User: An arginine on a target loop meets two acidic side chains and a tryptophan from a 64-residue minibinder. The target is a C-type lectin domain-containing protein from Meloidogyne.

Target sequence: MSIKIKYFLNKIIFFFFLFFNFVKNSKYNNQEYLVSEKENNFCENNWEYWPERHLCIKIFNEKIGWNVAEINCLYNQGHQISVKNIKENKYLENIARRVGGLIWLGAAQFGHLNNYMWTDGTPFYFTFWQNGIQPLFNPGKKCIKMNSLTGEWIQSCCRVAAPFVCQKPAFKINKLRNEERKEEFIQR

Starting binder: MAEELRKQFLGLPEKIKERFFSFLDPGEKKEFLSFLKTGKLTEKVWRIFDKFFFDFIYNEIKDF

Here is the predicted structure of the unmutated complex.
Amino acid sequence: MSIKIKYFLNKIIFFFFLFFNFVKNSKYNNQEYLVSEKENNFCENNWEYWPERHLCIKIFNEKIGWNVAEINCLYNQGHQISVKNIKENKYLENIARRVGGLIWLGAAQFGHLNNYMWTDGTPFYFTFWQNGIQPLFNPGKKCIKMNSLTGEWIQSCCRVAAPFVCQKPAFKINKLRNEERKEEFIQR
Amino acid sequence: MAEELRKQFLGLPEKIKERFFSFLDPGEKKEFLSFLKTGKLTEKVWRIFDKFFFDFIYNEIKDF
């Protein structure tokens, strides 16, 4: 059963608040300490480093809708995962096999736009649709899932829960010391 | 699903939750508050939730 989503472009301005996150998380984030104490670790604890993209990624086995999955990634200073070529698609497929089934990708069709957009703002050029053909537009299926067994993509209703993958920038080597707290503190 | 959706909403920052309710008319607000208290997920509650978060996400990415 498909729910028709009414998009109203209203004044939803929260990007600064997401970066401000709750002060408790910033002040008590033991994961940042653990990352800064590891000489060759570019990511906080429980995040995996993706060297080719210089990203930290984490797969979440919790099955939720696409929009809430994106909000969870935003809370982690990132987005749901994007895929730019077949090599990246294969890398993500191997990670997805850990949870099995279908997983969210970080793209959707918004409002009256029939084109997909990656939430990380990168161009939506590469695709890996099941059967090699982009599915016909369906207003009830505006989101994308990857099949963890084949790496192929299907369109999906955005409410049909699935595991998801967050991405965020990896730390630089000079941020592996205690300097990342100064940058978070300066970002307002 | 209903329990997880309720948990995810309640775990949002207070400013996001306040912004969410500011978009709702009185009938929508009553319906969503009822969902938060009882856990009863209706189609109307789904539409309210999806409308706000898709608009929110779109506004986050359109300016990049």

How do they fit together?

Advisor: Structures and binding changes alike are computed, not measured, reflecting how a model judges each variant's interface. That arginine, target Arg159, meets Glu43, Trp46 and Asp50 on the binder's fourth helix. Further along, binder Phe54 and Ile57 rest against target Trp66, Asn67 and Phe110, while binder Gln8, Leu12 and Pro13 line the target helix bearing Val68, Ile71 and Tyr75. Each trial makes substitutions in the best binder so far, the parent sequence.

User: Is the target predicted to be bound less tightly after p.Glu4Lys and p.Asn59Tyr? Glu4 lies near the like charge of target Glu62, and Asn59 has no steady partner.

Advisor: Yes, less tightly, by prediction. The variant cannot be placed reliably, so contacts offer no explanation.

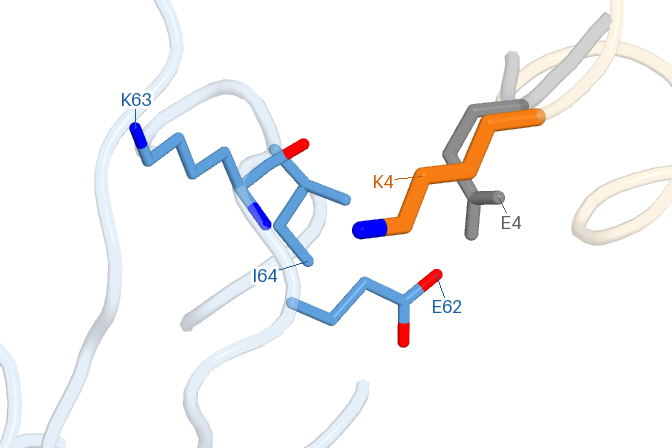
The p.Glu4Lys substitution on the earlier pose, with the old side chain gray, the new one orange, and target Glu62, Lys63 and Ile64 blue. Throughout, dashed lines are the polar contacts of just the one model drawn; only those that persist from model to model count as bonds in the text.

User: Is the binder expected to be worse with p.Glu4Lys and p.Phe23Ser? Phe23, in the second helix, makes no lasting target contact.

Advisor: No, it is predicted to bind better, and becomes the parent sequence. Neither new residue steadily touches the target, but the binder shifts and its Phe54 reaches target Ala108. Relief of charge repulsion may contribute, although Lys4 also appears in the previous, poorer variant.

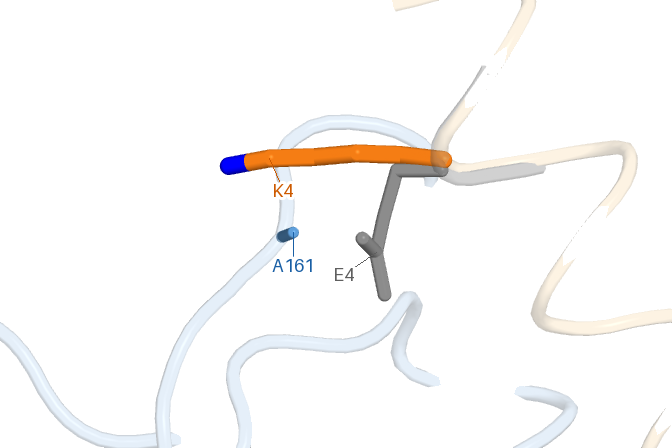
The p.Glu4Lys substitution with target Ala161, the old binder overlaid on the new pose.

User: Would p.Trp46Val with p.Asp55Pro give a firmer modelled hold? Trp46 lies against target Arg159, while Asp55 has no regular contact.

Advisor: No, the predicted hold is far less firm, with no dependable pose. Valine probably covers too little of the arginine, and proline may disrupt the fourth helix.

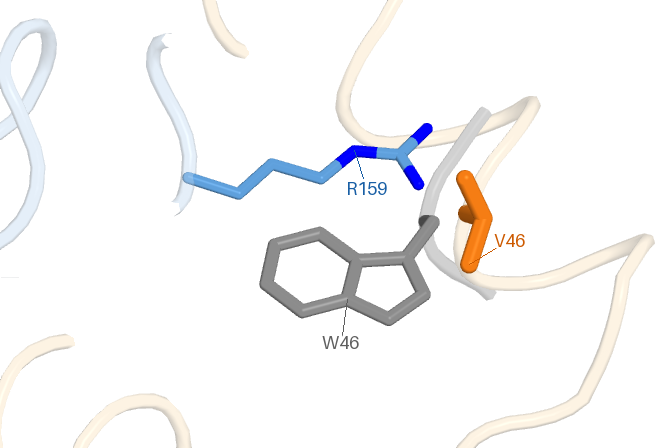
The p.Trp46Val substitution on the earlier pose, with target Arg159.

User: Verdict on p.Trp46Lys with p.Ile57Arg? Trp46 meets target Arg159, and Ile57 touches target Trp66, Asn67, Glu70 and Phe110.

Advisor: Strongly detrimental in the prediction, which finds no trustworthy placement. Lysine could repel Arg159, and arginine would bring charge against an aromatic patch.

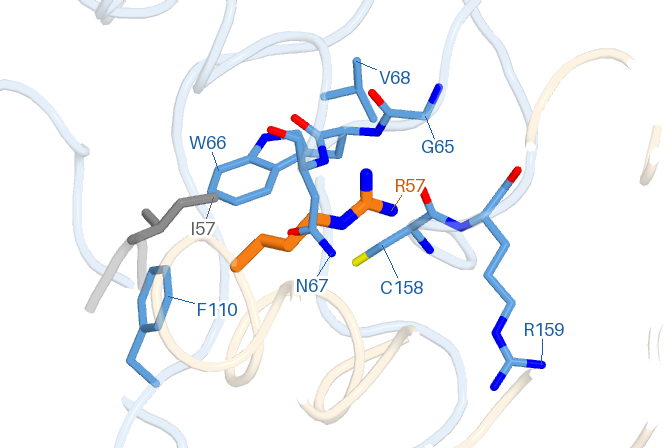
The p.Ile57Arg substitution on the earlier pose, with target Trp66, Asn67 and Phe110.

User: Classify the effect of p.Phe53Trp with p.Phe64Leu. Phe53 touches target Asn67 and Ile71; the terminal Phe64 touches target His79, Asp120 and Gly121.

Advisor: Predicted binding is decreased. Trp53 adds target Leu74, but Leu64 keeps only Gly121. The binder shifts, gaining a salt bridge from Lys4 to target Glu62 while its Gln8 and Pro13 lose their packing. A bulkier ring or a smaller terminal residue might unseat it.

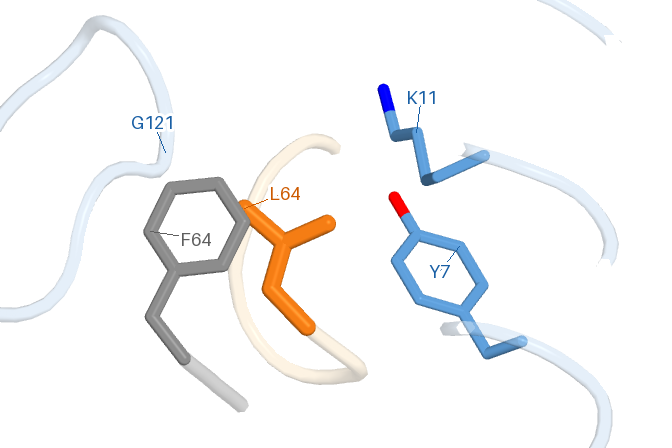
The p.Phe64Leu substitution with target Tyr7, Lys11 and Gly121, the old binder overlaid on the new pose.

User: Estimate the effect of p.Leu12Ile with p.Ile16Trp. Leu12, in a loop, grazes target Ile71, and Ile16, in the second helix, rests on target Tyr75.

Advisor: The pair is expected to impair binding greatly, and the model settles on no clear pose. Tryptophan may be too large beside the target helix, though the altered branching at position 12 could also matter.

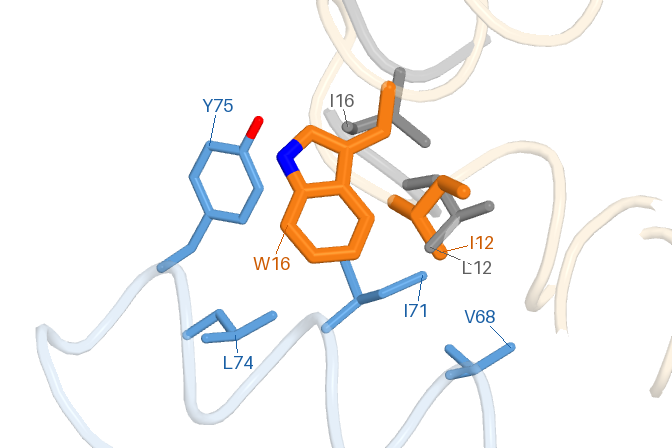
The p.Leu12Ile and p.Ile16Trp substitutions on the earlier pose, with target Val68, Ile71, Leu74 and Tyr75.

User: Will computed binding be less tight after p.Arg47Glu and p.Phe56Tyr, both in the fourth helix? Arg47 brushes target Arg159, and Phe56 lies on target Ile71.

Advisor: No, it is predicted to be far tighter, and both substitutions are carried forward. Glu47 still only brushes Arg159, and Tyr56 keeps Ile71. Binder Gln8 gains a hydrogen bond to the backbone of target Gly65, while Phe54 leaves target Ala108. Replacing a positive charge with a negative one near Arg159 plausibly helps, but neither substitution is tested alone.

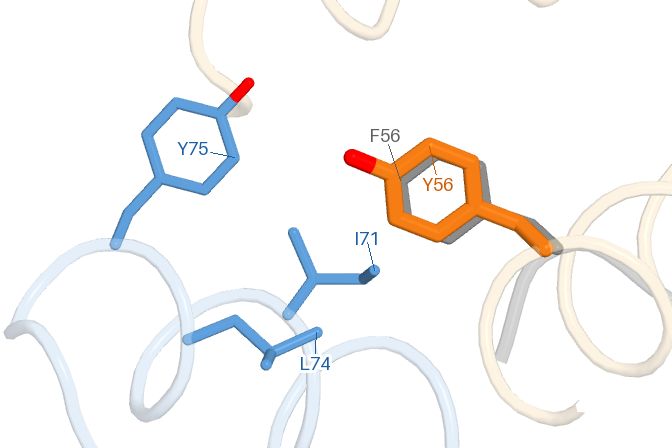
The p.Phe56Tyr substitution with target Ile71, Leu74 and Tyr75.

User: Is a binder with p.Lys4Glu and p.Trp46Phe expected to be worse than the parent sequence? Lys4 skims target Lys63, and Trp46 covers target Arg159.

Advisor: Yes, it is predicted to bind far worse. Glu4 lightly touches target Lys63 and Ala161, and Phe46 still meets Arg159, but binder Gln8 loses its hydrogen bond. The smaller ring may support the arginine less well, though the charge reversal cannot be excluded.

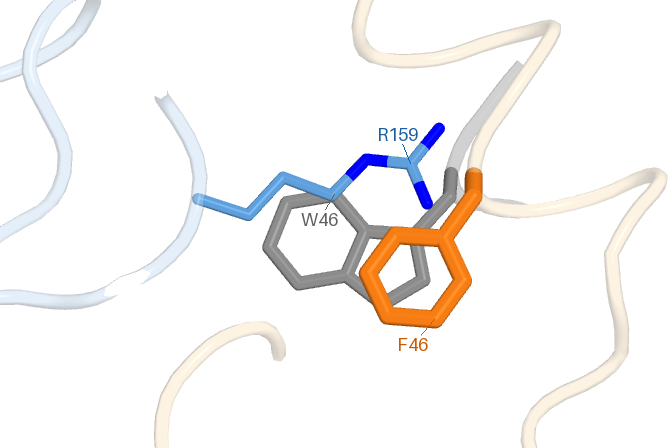
The p.Trp46Phe substitution with target Arg159.

User: Would the predicted hold be firmer if p.Trp46Phe came with p.Glu60Arg instead? Glu60, late in the fourth helix, just reaches target Leu74.

Advisor: No, the modelled hold is far less firm than that of the parent sequence. Phe46 keeps Arg159, Arg60 settles against Leu74, and binder Asp50 gains a hydrogen bond to target Asn67, yet the Gln8 bond disappears again. Both Phe46 variants share that loss, casting suspicion on removing the tryptophan.

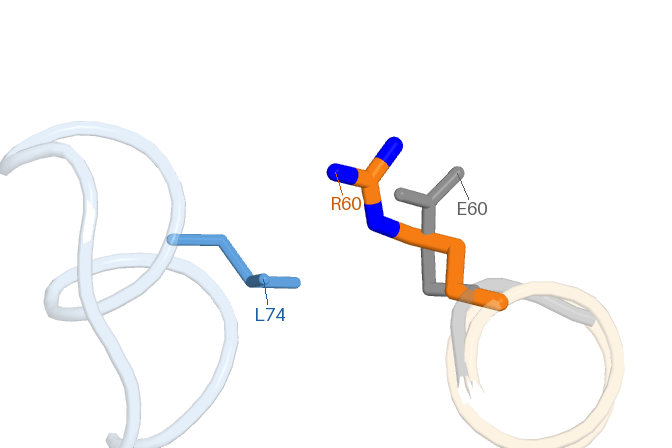
The p.Glu60Arg substitution with target Leu74.

User: Verdict on p.Asp50Tyr with p.Phe64Ser? Asp50 forms a salt bridge with target Arg159, and Phe64 sits against target Gly121.

Advisor: Strongly detrimental, as computed, with no reliable arrangement. Tyrosine cannot supply the negative charge, and serine offers little packing surface, so either could be responsible.

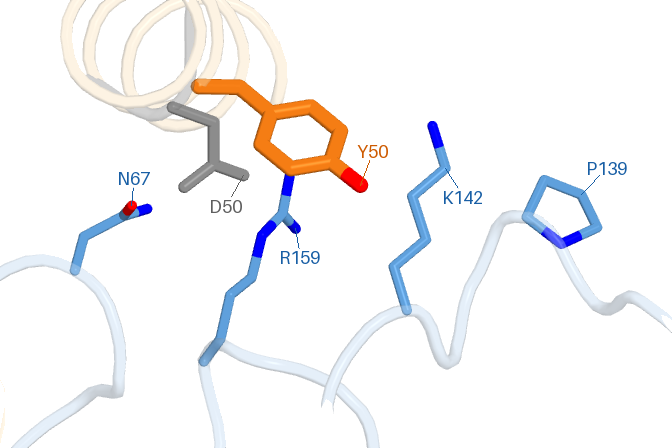
The p.Asp50Tyr substitution on the earlier pose, with target Asn67, Lys142 and Arg159.

User: Classify p.Gln8Ala with p.Ile57Arg. Gln8, in the first helix, touches target Ile64 and Val68 and bonds to Gly65. Ile57 contacts target Trp66, Asn67, Glu70, Ile71 and Phe110.

Advisor: Predicted binding is greatly decreased. In a shifted pose, Ala8 meets target Ile71, Arg57 keeps only Phe110, and binder Pro13 and Ile16 leave target Tyr75. Alanine cannot make the side-chain hydrogen bond, and arginine probably fits poorly where isoleucine sat.

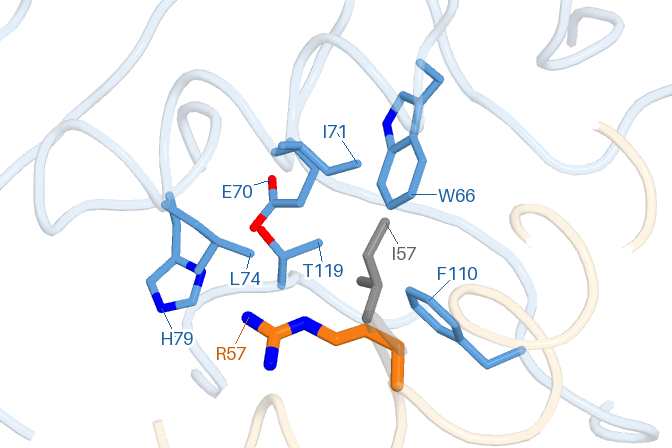
The p.Ile57Arg substitution with target Trp66, Glu70, Ile71 and Phe110.

User: Estimate the effect of p.Lys4Glu with p.Glu60Asn. The old residues make only glancing contact with target Lys63 and Leu74, respectively.

Advisor: The pair likely improves binding, by prediction, and gives the new parent sequence. Glu4 has no steady partner, while Asn60 rests against Leu74. A small neutral amide may suit that hydrophobic neighbour better than glutamate or arginine, though its effect is not isolated. Since Glu4 is tolerated here, Phe46 looks the likelier cause of their earlier joint decline.

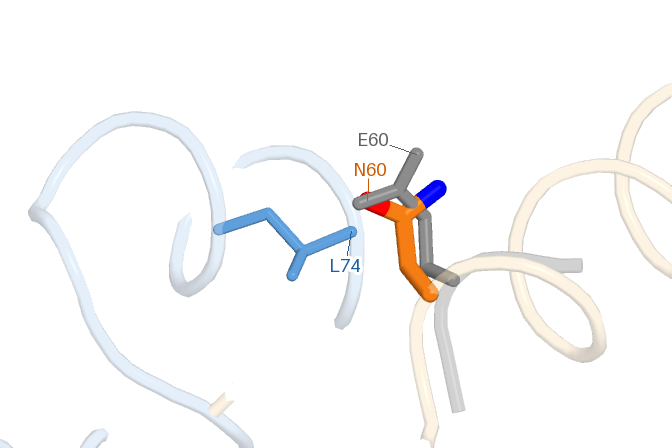
The p.Glu60Asn substitution with target Leu74.

User: Is the target predicted to be bound less tightly after p.Leu12Ile and p.Ile57Arg? Leu12 lies on target Ile71, and Ile57 on target Trp66, Asn67, Glu70 and Phe110.

Advisor: Yes, far less tightly, as modelled. The binder moves, Ile12 meets target Leu74 and Tyr75, and Arg57 has no stable contact. Binder Gln8 trades its usual partners for target Asn72. Every Arg57 variant fares badly, suggesting that this patch disfavors a long, charged side chain.

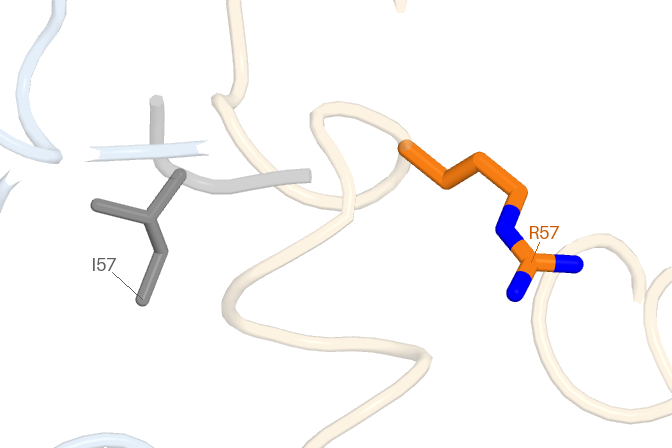
The p.Ile57Arg substitution, the old binder overlaid on the new pose, with no target residue near enough to draw.

User: Is the binder expected to be worse with p.Ile57Met and p.Ile61Tyr? Ile57 occupies that same patch, and Ile61, a helical turn later, touches target Phe110, Met117 and Thr119.

Advisor: Yes, it is predicted to bind far worse, and its placement is uncertain. Neither substitution adds charge, so shape may be the problem: methionine is longer and more flexible, and tyrosine bulkier.

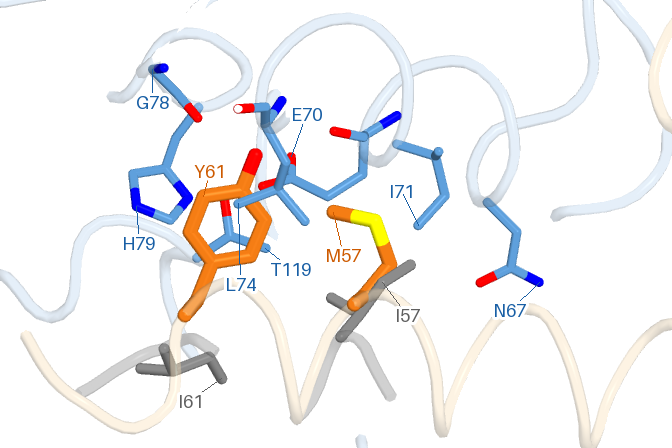
The p.Ile61Tyr and p.Ile57Met substitutions on the earlier pose, with target Asn67, Glu70, His79 and Thr119.

User: Would a binder with p.Phe54His and p.Ile61Asn be expected to hold the target more firmly? Phe54 contacts target Trp66, Asn67, Phe110 and Cys158; Ile61 contacts target Phe110, Met117 and Thr119.

Advisor: No, far less firmly, by prediction. The pose changes, with His54 only grazing target Gln109, Phe110 and Lys142, and Asn61 skimming target Met117, Trp118 and Gly121. Binder Gln8 also loses its hydrogen bond. These more polar side chains probably cannot replace the hydrophobic packing around Phe110.

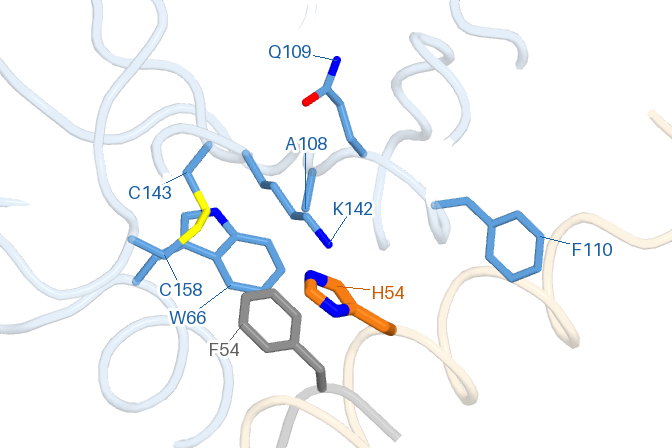
The p.Phe54His substitution with target Trp66, Phe110, Lys142 and Cys158.

User: Verdict on p.Gln8Val with p.Asn60Arg? Gln8 engages target Ile64, Gly65 and Val68, and Asn60 touches target Leu74.

Advisor: Strongly detrimental to predicted binding. In a displaced pose, Val8 touches target Val68 and Ile71, and its backbone hydrogen-bonds to Tyr75. Arg60 keeps Leu74 and bonds to the backbone of target Phe185 and Ile186. These gains apparently cannot offset losing the Gly65 bond and bringing binder Glu4 near target Glu62.

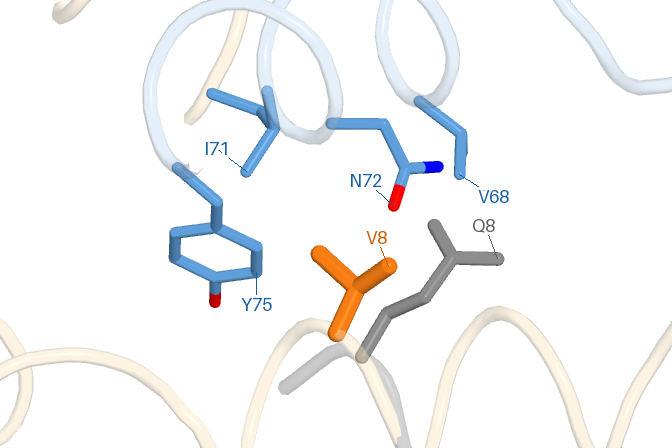
The p.Gln8Val substitution with target Val68, Ile71 and Tyr75, the old binder overlaid on the new pose.

User: Classify p.Phe49Arg with p.Ile57Tyr. Phe49, in the fourth helix, lightly touches target Asn67 and Val68, and Ile57 fills the patch by target Trp66 and Phe110.

Advisor: Computed binding is greatly decreased, with no convincing pose. Tyrosine may crowd the patch, while arginine may disturb the binder's own packing.

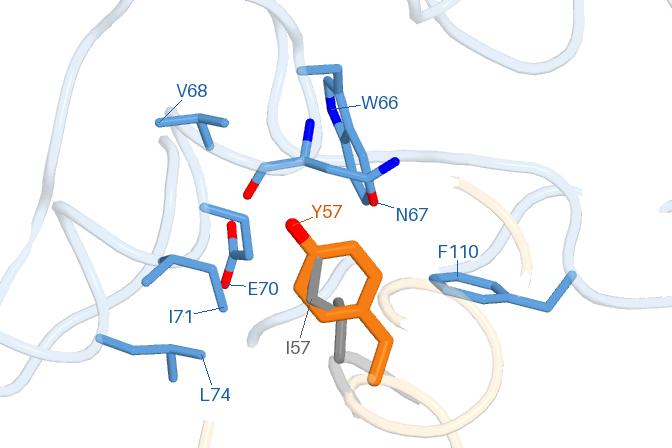
The p.Ile57Tyr substitution on the earlier pose, with target Trp66, Asn67, Glu70 and Phe110.

User: Which design ranks best overall?

Advisor: The best carries p.Phe23Ser, p.Arg47Glu, p.Phe56Tyr and p.Glu60Asn, with position 4 back to glutamate. Its interface is confidently modelled, and it is predicted to bind far better than the start.

Final binder: MAEELRKQFLGLPEKIKERFFSSLDPGEKKEFLSFLKTGKLTEKVWEIFDKFFFDYIYNNIKDF

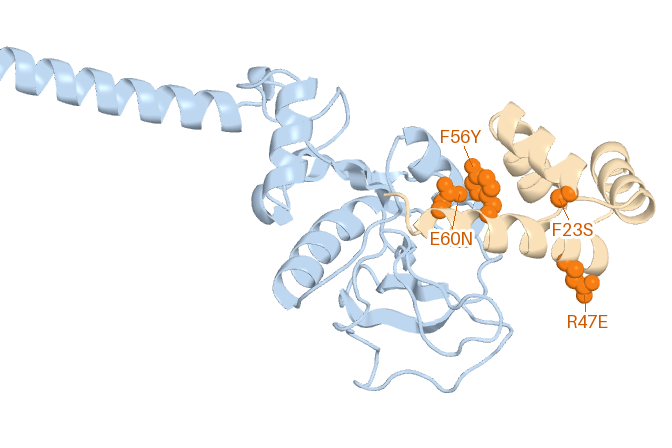
The final complex, with the target pale blue, the binder pale orange, and side chains that differ from the start as orange spheres.

User: What does this target want from a binder?

Advisor: Because substitutions come in pairs, individual preferences are inferred. Around target Arg159, the predictions favor tryptophan at binder position 46 and acidic residues at 43, 47 and 50. On the patch around target Phe110, they favor binder Phe54 and the compact, branched Ile57 and Ile61. Along the target helix, they favor binder Gln8 bonding to the adjacent Gly65 backbone, binder Leu12, Ile16, Phe53 and Tyr56 against target Ile71, and neutral Asn60 beside target Leu74, with Phe64 retained at the binder's end.

They disfavor smaller residues at binder positions 8, 46 and 64, charged or longer ones at 57, polar replacements at 54 and 61, arginine at 60, and proline within the fourth helix.